# Shaping a nanobody against an IS200-like transposase

A methionine sits on one of the target's helices, its flexible, oily side chain surrounded by other nonpolar residues, with lysines and arginines farther out. The target is a transposase IS200-like domain-containing protein from the Terrabacteria group, possibly just one domain of it, and the binder is a nanobody. All structures and outcomes here come from computer prediction, and none has been confirmed by experiment.

Target sequence: MARKARRVELEGVYHIRQFGSSSRKLFESKEDKFKFLELIKASKKKYGYKLYAYCLENDNAYHLVVYANGSDLSKIMKSLNIAYAMYIKSDQPIFKDRYKSVLIEDECVFERICEEIRCNKVNGSCFNSEIDICDHDNPFHAACKLCLKTTKEALERLEQIACAKSLKTHDLIKDKSLRNQLIVDFRKNSILSLKELGELFGGLSESSVCKILKLEK

Starting nanobody: EVQLVESGGGLVQPGGSLRLSCAASGSISSDDALAWYRQAPGKGRELVAGIIDDDDPIYADSVKGRFTISRDNAKNTLYLQMNSLRPEDTAVYYCAFLRDEDDDGYFYVYWGQGTLVTVSS

Predicted starting complex, target first:
Amino acid sequence: MARKARRVELEGVYHIRQFGSSSRKLFESKEDKFKFLELIKASKKKYGYKLYAYCLENDNAYHLVVYANGSDLSKIMKSLNIAYAMYIKSDQPIFKDRYKSVLIEDECVFERICEEIRCNKVNGSCFNSEIDICDHDNPFHAACKLCLKTTKEALERLEQIACAKSLKTHDLIKDKSLRNQLIVDFRKNSILSLKELGELFGGLSESSVCKILKLEK
Amino acid sequence: EVQLVESGGGLVQPGGSLRLSCAASGSISSDDALAWYRQAPGKGRELVAGIIDDDDPIYADSVKGRFTISRDNAKNTLYLQMNSLRPEDTAVYYCAFLRDEDDDGYFYVYWGQGTLVTVSS
């Protein structure tokens, strides 16, 4: 049976797990672990993604908590895994299967997963480097625009923005330039559908929202 | 199946240069990872340089600034330009292609037969 195509993952925060094969441990030395962390650091610079937690687990797996920040997560992971495979001179596959990714839905789950990873509560023990390669912002903080999940949250954010500009929400939406920029920003920082965005911004059709997104880039 | 043939090895004085070539019998894909490895007498095989997709080349610390990896897709050929050679660069040099044929995490490594580089006065 053909594998399902992996969804393109440009936004959201993901918990990633990659397991090594049965024929060879992913990390056979501390040097291997340091090399993998060096590759992550280079990958972060290349793709601009954010990393909030990591663990090199029991010498044969790794965990990452990642925000792709507009880059293709599957391309990031392919590049990282191939670069590590090139470092390892093995005539056998070094990974068990494709990496696993799970969307982290909210701040409570995010904090719990990161703590489990940082505190070695993922399957017993994790290797942590003395080198700080993690980002320290909170992607679910109110100041982080990544986290709009419902129309209610989006409306509350829109009301905050209007208040900051000394406007009513109705007046904000009437200014087509401001409205269109906010539609672009909310599309980037939410999982709302085009229909939901249209309803939020004054009852626009999906077609109108799509035009606005294309014209504003 | 890709077959790889290395050439360009030989005896060279310290401080000299060599250019290694690796001719592939099949097509080189932009999705292939391409690499040079080396194995010194009594030692394990180690990565020298690699090219992955659209990434900048990667190099072992011991060869940075002295070696340059490149490819010519029209000729299905991978190159290693080795400058400022040192006695510790003496090894059999292997061309390698790393390919995930099924996108399932299993990489196949296709090796050449090797070409000997000896750096000695």
């Amino acid at each position: 049976m053909a594998r399902k195509a992996r969804r393109v993952e440009l936004e959201g925060v993901y918990h990633i797990r990659q397991f090594g094969s049965s024929s060879r441990k992913l990390f056979e030395s501390k040097e291997d672990k340091f090399k993998f962390l060096e590759l992550i650091k280079a990958s972060k610079k290349k793709y601009g993604y954010k990393l909030y937690a990591y663990c090199l687990e029991n010498d044969n797996a790794y965990h990452l908590v990642v925000y792709a920040n507009g880059s293709d997560l599957s391309k990031i992971m392919k590049s990282l895994n191939i670069a590590y495979a090139m470092y390892i001179k093995s005539d056998q596959p070094i990974f068990k299967d494709r990496y696993k990714s799970v969307l982290i839905e909210d701040e409570c789950v995010f904090e719990r997963i990161c703590e489990e990873i940082r505190c070695n509560k993922v399957n017993g023990s994790c290797f942590n480097s003395e080198i700080d390669i993690c980002d320290h912002d909170n992607p679910f903080h109110a100041a982080c625009k990544l986290c709009l999940k419902t129309t209610k949250e989006a409306l509350e954010r829109l009301e905050q923005i209007a208040c900051a500009k000394s406007l009513k929400t109705h007046d904000l939406i009437k200014d087509k330039s401001l409205r269109n920029q906010l539609i672009v920003d909310f599309r980037k920082n939410s999982i709302l559908s085009l229909k939901e965005l249209g309803e939020l911004f004054g009852g626009l059709s999906e077609s109108s929202v799509c035009k606005i997104l294309k014209l504003e880039k | 199946e890709v077959q790889l043939v290395e050439s360009g090895g030989g005896l060279v004085q310290p401080g000299g240069s060599l250019r290694l070539s690796c001719a592939a019998s099949g097509s080189i894909s932009s999705d292939d990872a391409l690499a040079w490895y080396r194995q010194a007498p009594g030692k394990g095989r180690e990565l020298v340089a690699g090219i992955i997709d659209d990434d900048d080349p990667i190099y072992a610390d011991s060869v940075k600034g002295r070696f340059t990896i490149s490819r010519d897709n029209a000729k299905n050929t991978l190159y290693l330009q080795m400058n400022s050679l040192r006695p510790e660069d003496t090894a059999v040099y292997y061309c390698a292609f790393l390919r995930d044929e099924d996108d399932d995490g299993y990489f196949y490594v296709y090796w050449g037969q090797g070409t000997l580089v000896t750096v000695s006065s």

Numbering runs sequentially along each chain, without an antibody scheme. That methionine is the target's M86. At the start, the binder's L47, I52 and L98 rest against it, and binder Y37 hydrogen-bonds to its backbone. Each design modifies the parent sequence, meaning the best so far, within its binding loops, CDR1 to CDR3.

## 1. Position 104

Changing D to E at position 104, in CDR3, is predicted to be harmful. The aspartate only grazes the target's R3 and R98, and with glutamate the nanobody cannot be placed reliably. The charge is unchanged, so the extra length may be the problem.

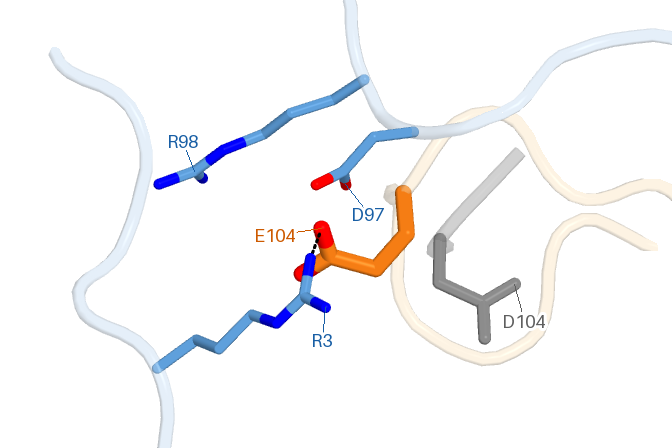
D to E at position 104, with the old side chain gray, the new one orange, and target R3, D97 and R98 blue. In every panel, a dashed line is a polar contact in that particular model; a bond that most other predictions lack is treated as absent in the text.

## 2. Positions 50, 105 and 107

This design combines G to L at position 50, G to W at position 105 and F to V at position 107. The calculation strongly disfavors it. In the parent sequence, G50 of CDR2 brushes target M86, G105 has no steady partner, and F107 lies against target I82, A85 and F95. No dependable complex emerges afterward. Replacing glycines with bulky residues may crowd or stiffen the loops, though no substitution is isolated here.

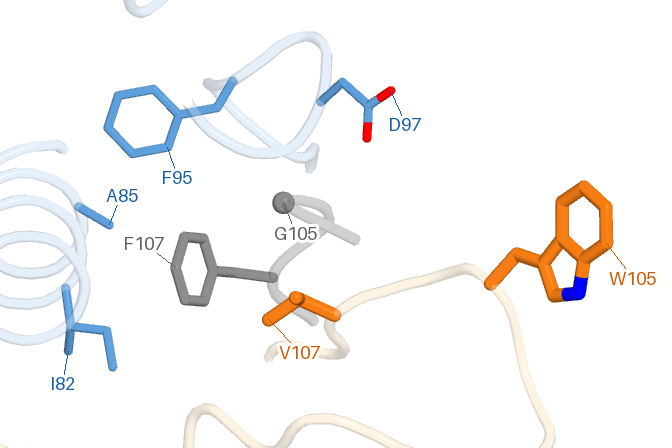
G to W at position 105 and F to V at position 107, overlaid on the parent's pose beside target I82, A85, F95 and D97.

## 3. Positions 52, 53 and 107

Together, I to V at position 52, D to S at position 53 and F to L at position 107 are predicted to be harmless. In CDR2, V52 keeps isoleucine's contacts with target I82, A83 and M86 and adds S79. Position 53 trades a faint touch on target K78 for a backbone hydrogen bond with K46. Meanwhile, L107 loses target F95, and binder D61 approaches the like-charged target E38. Gains and losses may cancel, and the parent sequence stays.

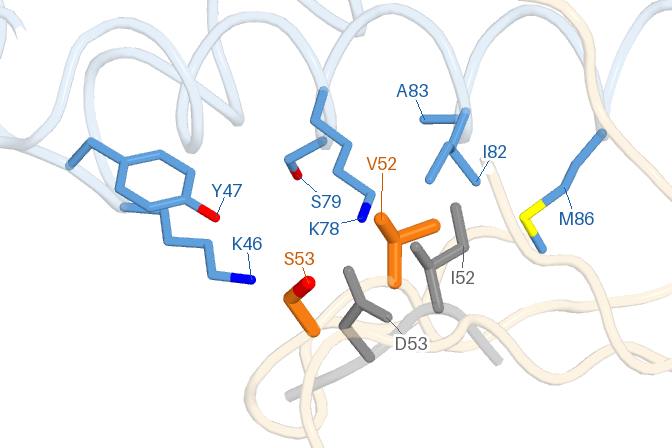
I to V at position 52 and D to S at position 53, with target K46, K78, S79, I82, A83 and M86.

## 4. Positions 98 and 104

With L to Q at position 98 and D to K at position 104, the modelled interaction gets weaker. The new arrangement is uncertain, but either change could be responsible. Glutamine puts a polar group where leucine met target M86, and lysine brings positive charge toward target R3 and R98.

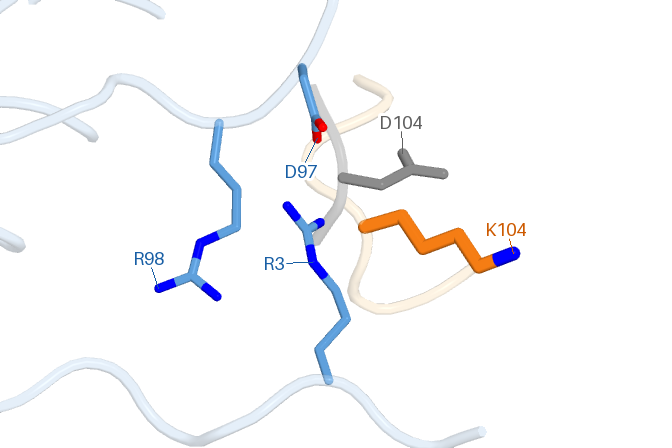
D to K at position 104, overlaid on the parent's pose near target R3, D97 and R98.

## 5. Position 105

The substitution of G to T at position 105 is disfavored by the calculation. This glycine has no lasting target contact, and the variant has no trustworthy placement, so contacts do not explain the result. CDR3 may need glycine's backbone freedom here.

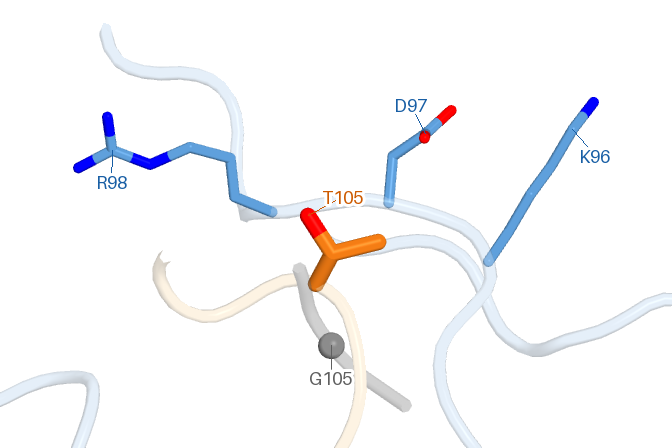
G to T at position 105, beside target K96, D97 and R98.

## 6. Positions 35 and 51

Pairing A to P at position 35 with I to D at position 51 is predicted to be very harmful. Both original residues, in CDR1 and CDR2 respectively, only skim target M86, and the variant's position is unresolved. The damage may be internal to the nanobody, since proline can disrupt a strand and aspartate is costly to bury.

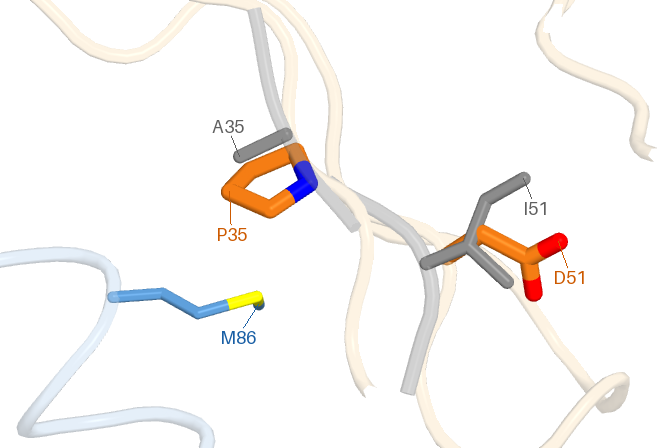
A to P at position 35 and I to D at position 51, with target M86.

## 7. Positions 35 and 98

Here the substitutions are A to F at position 35 and L to Y at position 98. The modelled interaction gets much weaker. Binder A35 lies at the edge of target M86, while L98 presses against it. With aromatic rings at both positions, no convincing complex forms, perhaps because the methionine runs out of room.

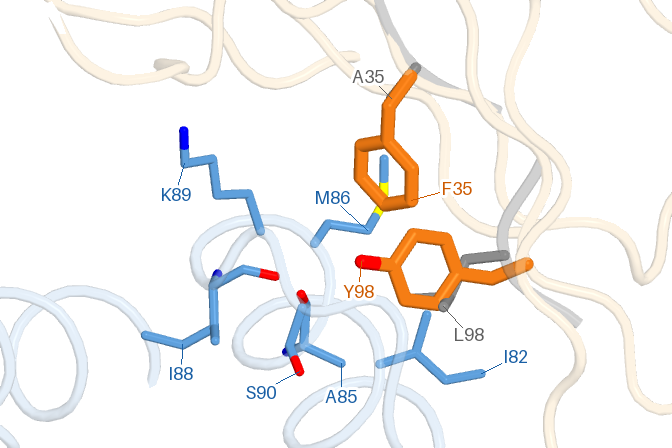
L to Y at position 98 and A to F at position 35, overlaid on the parent's pose near target I82, A85, M86 and K89.

## 8. Position 102

The calculation disfavors D to N at position 102. This CDR3 aspartate makes only glancing contact with target R3, and the asparagine variant cannot be positioned with confidence. Because the side chains are similar in size, lost attraction to a positively charged region is a plausible cause.

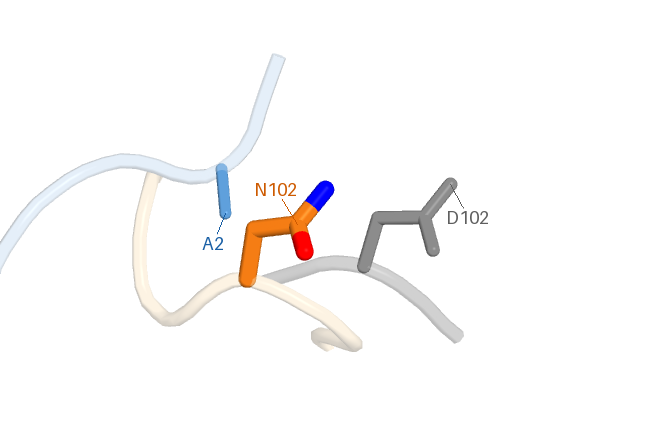
D to N at position 102, with target A2.

## 9. Position 98

On its own, L to V at position 98 makes the modelled interaction weaker. Leucine reaches target M86, and the shorter valine may leave a gap in this setting. The variant's placement is too uncertain to confirm that.

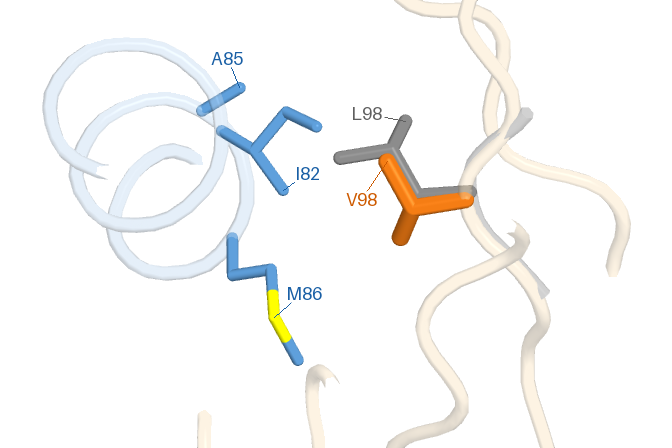
L to V at position 98, overlaid on the parent's pose beside target I82, A85 and M86.

## 10. Position 107

Changing F to V at position 107 is predicted to be harmless. Valine retains the contacts with target I82, A85 and F95 and adds N81. Elsewhere, binder D31 and D103 gain salt bridges to target K78, while binder I52 loses target I82. The ring appears dispensable, which points to the glycine replacements as the trouble in design 2. The parent sequence is unchanged.

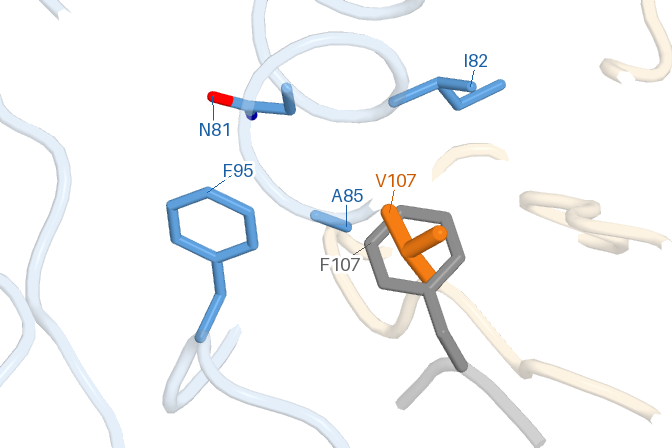
F to V at position 107, among target N81, I82, A85 and F95.

## 11. Positions 55 and 107

A design with D to F at position 55 and F to R at position 107 is disfavored by the calculation. It removes the CDR2 aspartate's salt bridge to target K46 and puts a charge where phenylalanine met the nonpolar target I82, A85 and F95. Either could hurt, and there is no reliable structure to consult.

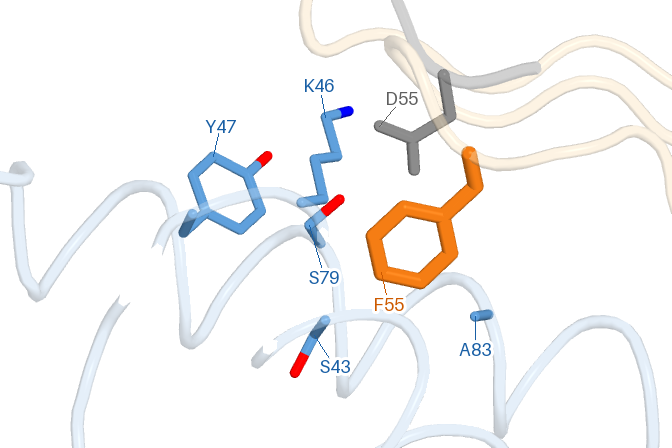
D to F at position 55, near target S43, K46, Y47, S79 and A83.

## 12. Position 106

The substitution of Y to I at position 106 is predicted to be helpful. Tyrosine leaned on target P93, whereas isoleucine also meets K96 and D97 in the same loop. Binder D103 and D104 gain backbone hydrogen bonds with target R98, and binder F107 reaches target K78. The smaller side chain may let CDR3 settle closer. This design becomes the parent sequence.

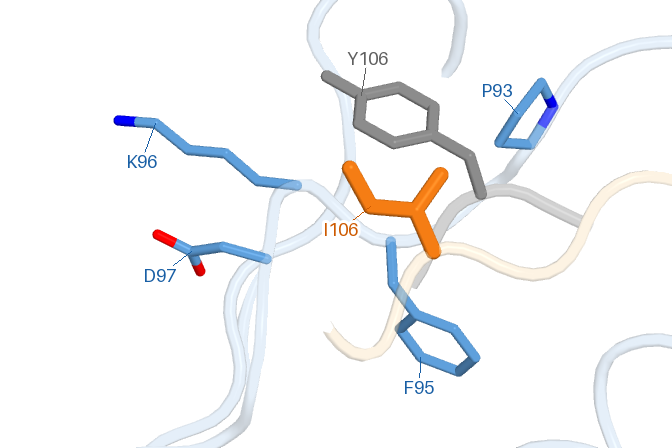
Y to I at position 106, beside target P93, F95, K96 and D97.

## 13. Positions 52, 56 and 106

With I to L at position 52, D to L at position 56 and I to T at position 106, the modelled interaction gets weaker. L52 exchanges target A83 for S79, and L56 rests on target K46, which the aspartate hardly reached. T106 keeps target P93 but loses K96 and D97, while binder D61 nears the like-charged target E38. The lost loop contacts and the repulsion are both plausible causes.

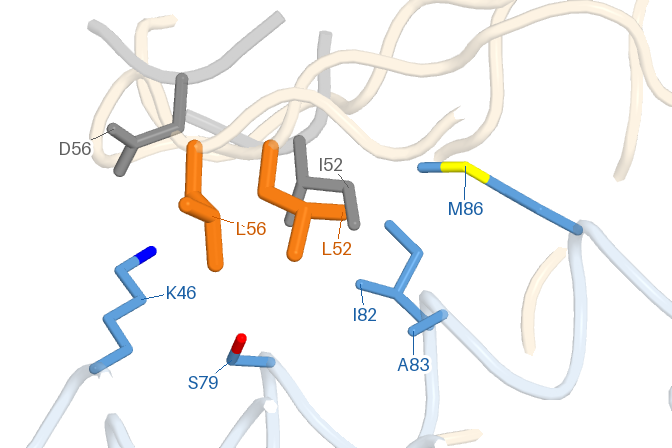
I to L at position 52 and D to L at position 56, with target K46, S79, I82, A83 and M86.

## 14. Position 52

Taken alone, I to L at position 52 is predicted to be harmless. Isoleucine sits against target I82, A83 and M86, while leucine merely brushes I82. Binder L47 picks up contact with target M86, which may compensate. The parent sequence stays, and the loss in design 13 probably involves its other substitutions.

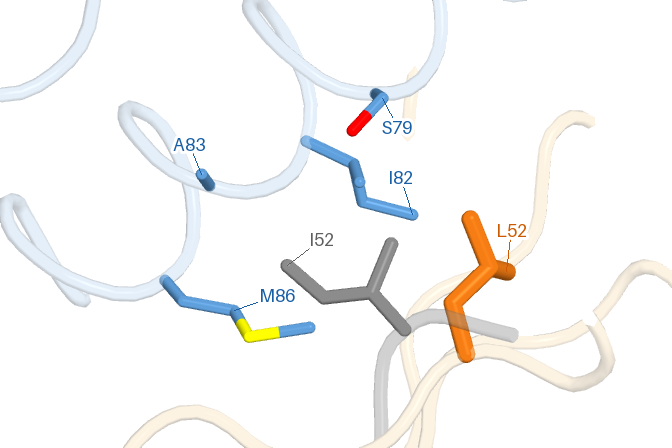
I to L at position 52, facing target S79, I82, A83 and M86.

## 15. Positions 104, 107 and 109

The combination of D to G at position 104, F to I at position 107 and V to Y at position 109 is favored by the calculation. Where valine scarcely reached target S90, Y109 lies along A85, K89, S90 and Q92 and hydrogen-bonds to the backbone of A85. Tyrosine suits such a spot, offering both a broad ring and a polar tip.

I107 keeps target N81, I82 and F95 and trades K78 for A85. G104 gives up contact with target R3 and a backbone hydrogen bond with R98, leaving only light touches. The individual contributions cannot be separated, and all three substitutions enter the parent sequence.

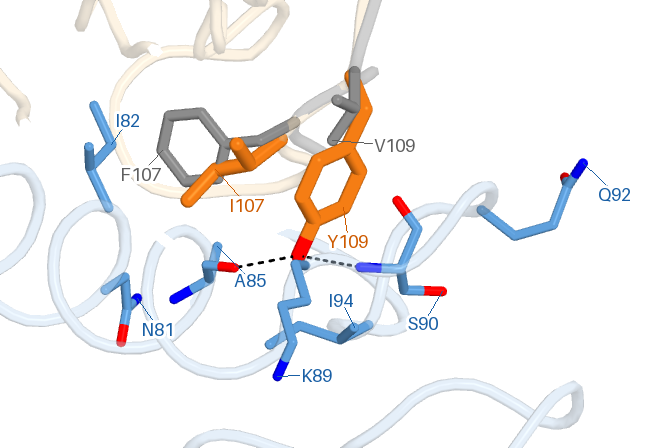
F to I at position 107 and V to Y at position 109, with target N81, I82, A85, K89, S90 and Q92.

## 16. Positions 98 and 100

When L to V at position 98 accompanies D to A at position 100, the modelled interaction gets stronger. Leucine rested on target A85 and M86, while valine only skims I82 and M86. A100 keeps the aspartate's contacts with target K78 and I82, and binder D103 gains a salt bridge to target R98 and contact with Y99.

Removing a charge beside the oily target I82 may help. Valine alone was disfavored in design 9, so its effect seems to depend on A100 or the remodelled CDR3. Both substitutions are carried forward.

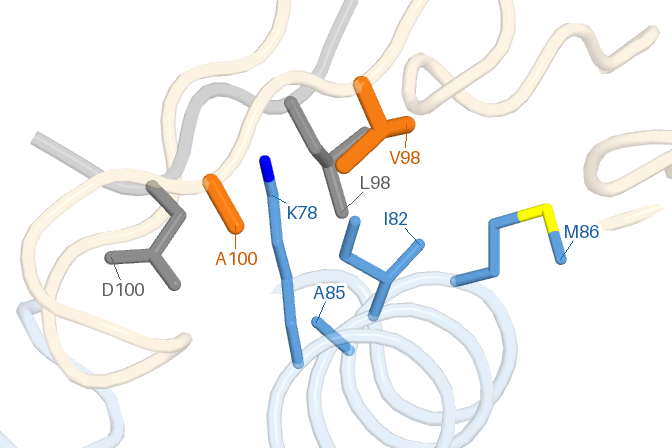
D to A at position 100 and L to V at position 98, beside target K78, I82, A85 and M86.

## 17. Positions 52 and 105

Combining I to L at position 52 with G to T at position 105 is predicted to be harmful. L52 gains target S79 but loses A83 and M86. T105 sits more firmly than glycine against target F95, D97 and R98, yet its neighbors give ground: G104 loses a backbone hydrogen bond with target N81, I107 loses target F95, and Y109 loses its packing against target A85. Designs 5 and 14 make threonine the likelier cause. Neither substitution is kept.

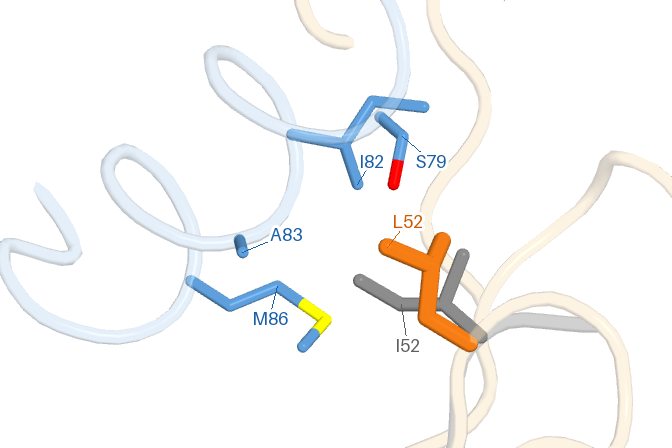
I to L at position 52, alongside target S79, I82, A83 and M86.

## What this target wants from a binder

Design 16 is the best overall. The calculation strongly favors it over the start, although its predicted interface is only moderately confident. Its new residues all lie in CDR3: V98, A100, G104, I106, I107 and Y109.

Final nanobody: EVQLVESGGGLVQPGGSLRLSCAASGSISSDDALAWYRQAPGKGRELVAGIIDDDDPIYADSVKGRFTISRDNAKNTLYLQMNSLRPEDTAVYYCAFVRAEDDGGIIYYYWGQGTLVTVSS

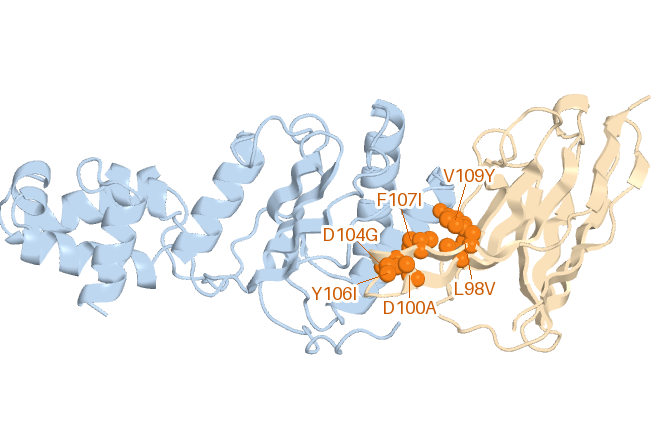
The whole final complex, with the target pale blue, the binder pale orange and side chains that differ from the start as orange spheres.

The predictions favor a nonpolar cover over the target's I82, A83, A85, M86 and F95, supplied by binder L47, I52, A100 and I107. Positions 52 and 107 tolerate some variation among hydrophobic side chains. Isoleucine is preferred to tyrosine at position 106, the only gain traced to a single substitution. Binder Y37 and Y109 hydrogen-bond to the target helix's backbone and join framework residues R45 and W111 around target K89.

At the rim, the favored design meets positive charge with aspartates. Binder D31 pairs with target K78, binder D53 and D55 with target K46, and binder D103 with target R6 and R98. It also has glycines at positions 104 and 105, probably giving CDR3 room to turn.

The predictions argue against threonine at binder position 105, glutamate at 104 and asparagine at 102. The largest computed losses come from combined substitutions that put bulk, proline or charge at binder positions 35, 50, 51 and 98, so compact or moderately sized uncharged residues that preserve the fold look like the safest neighbors for the target's methionine.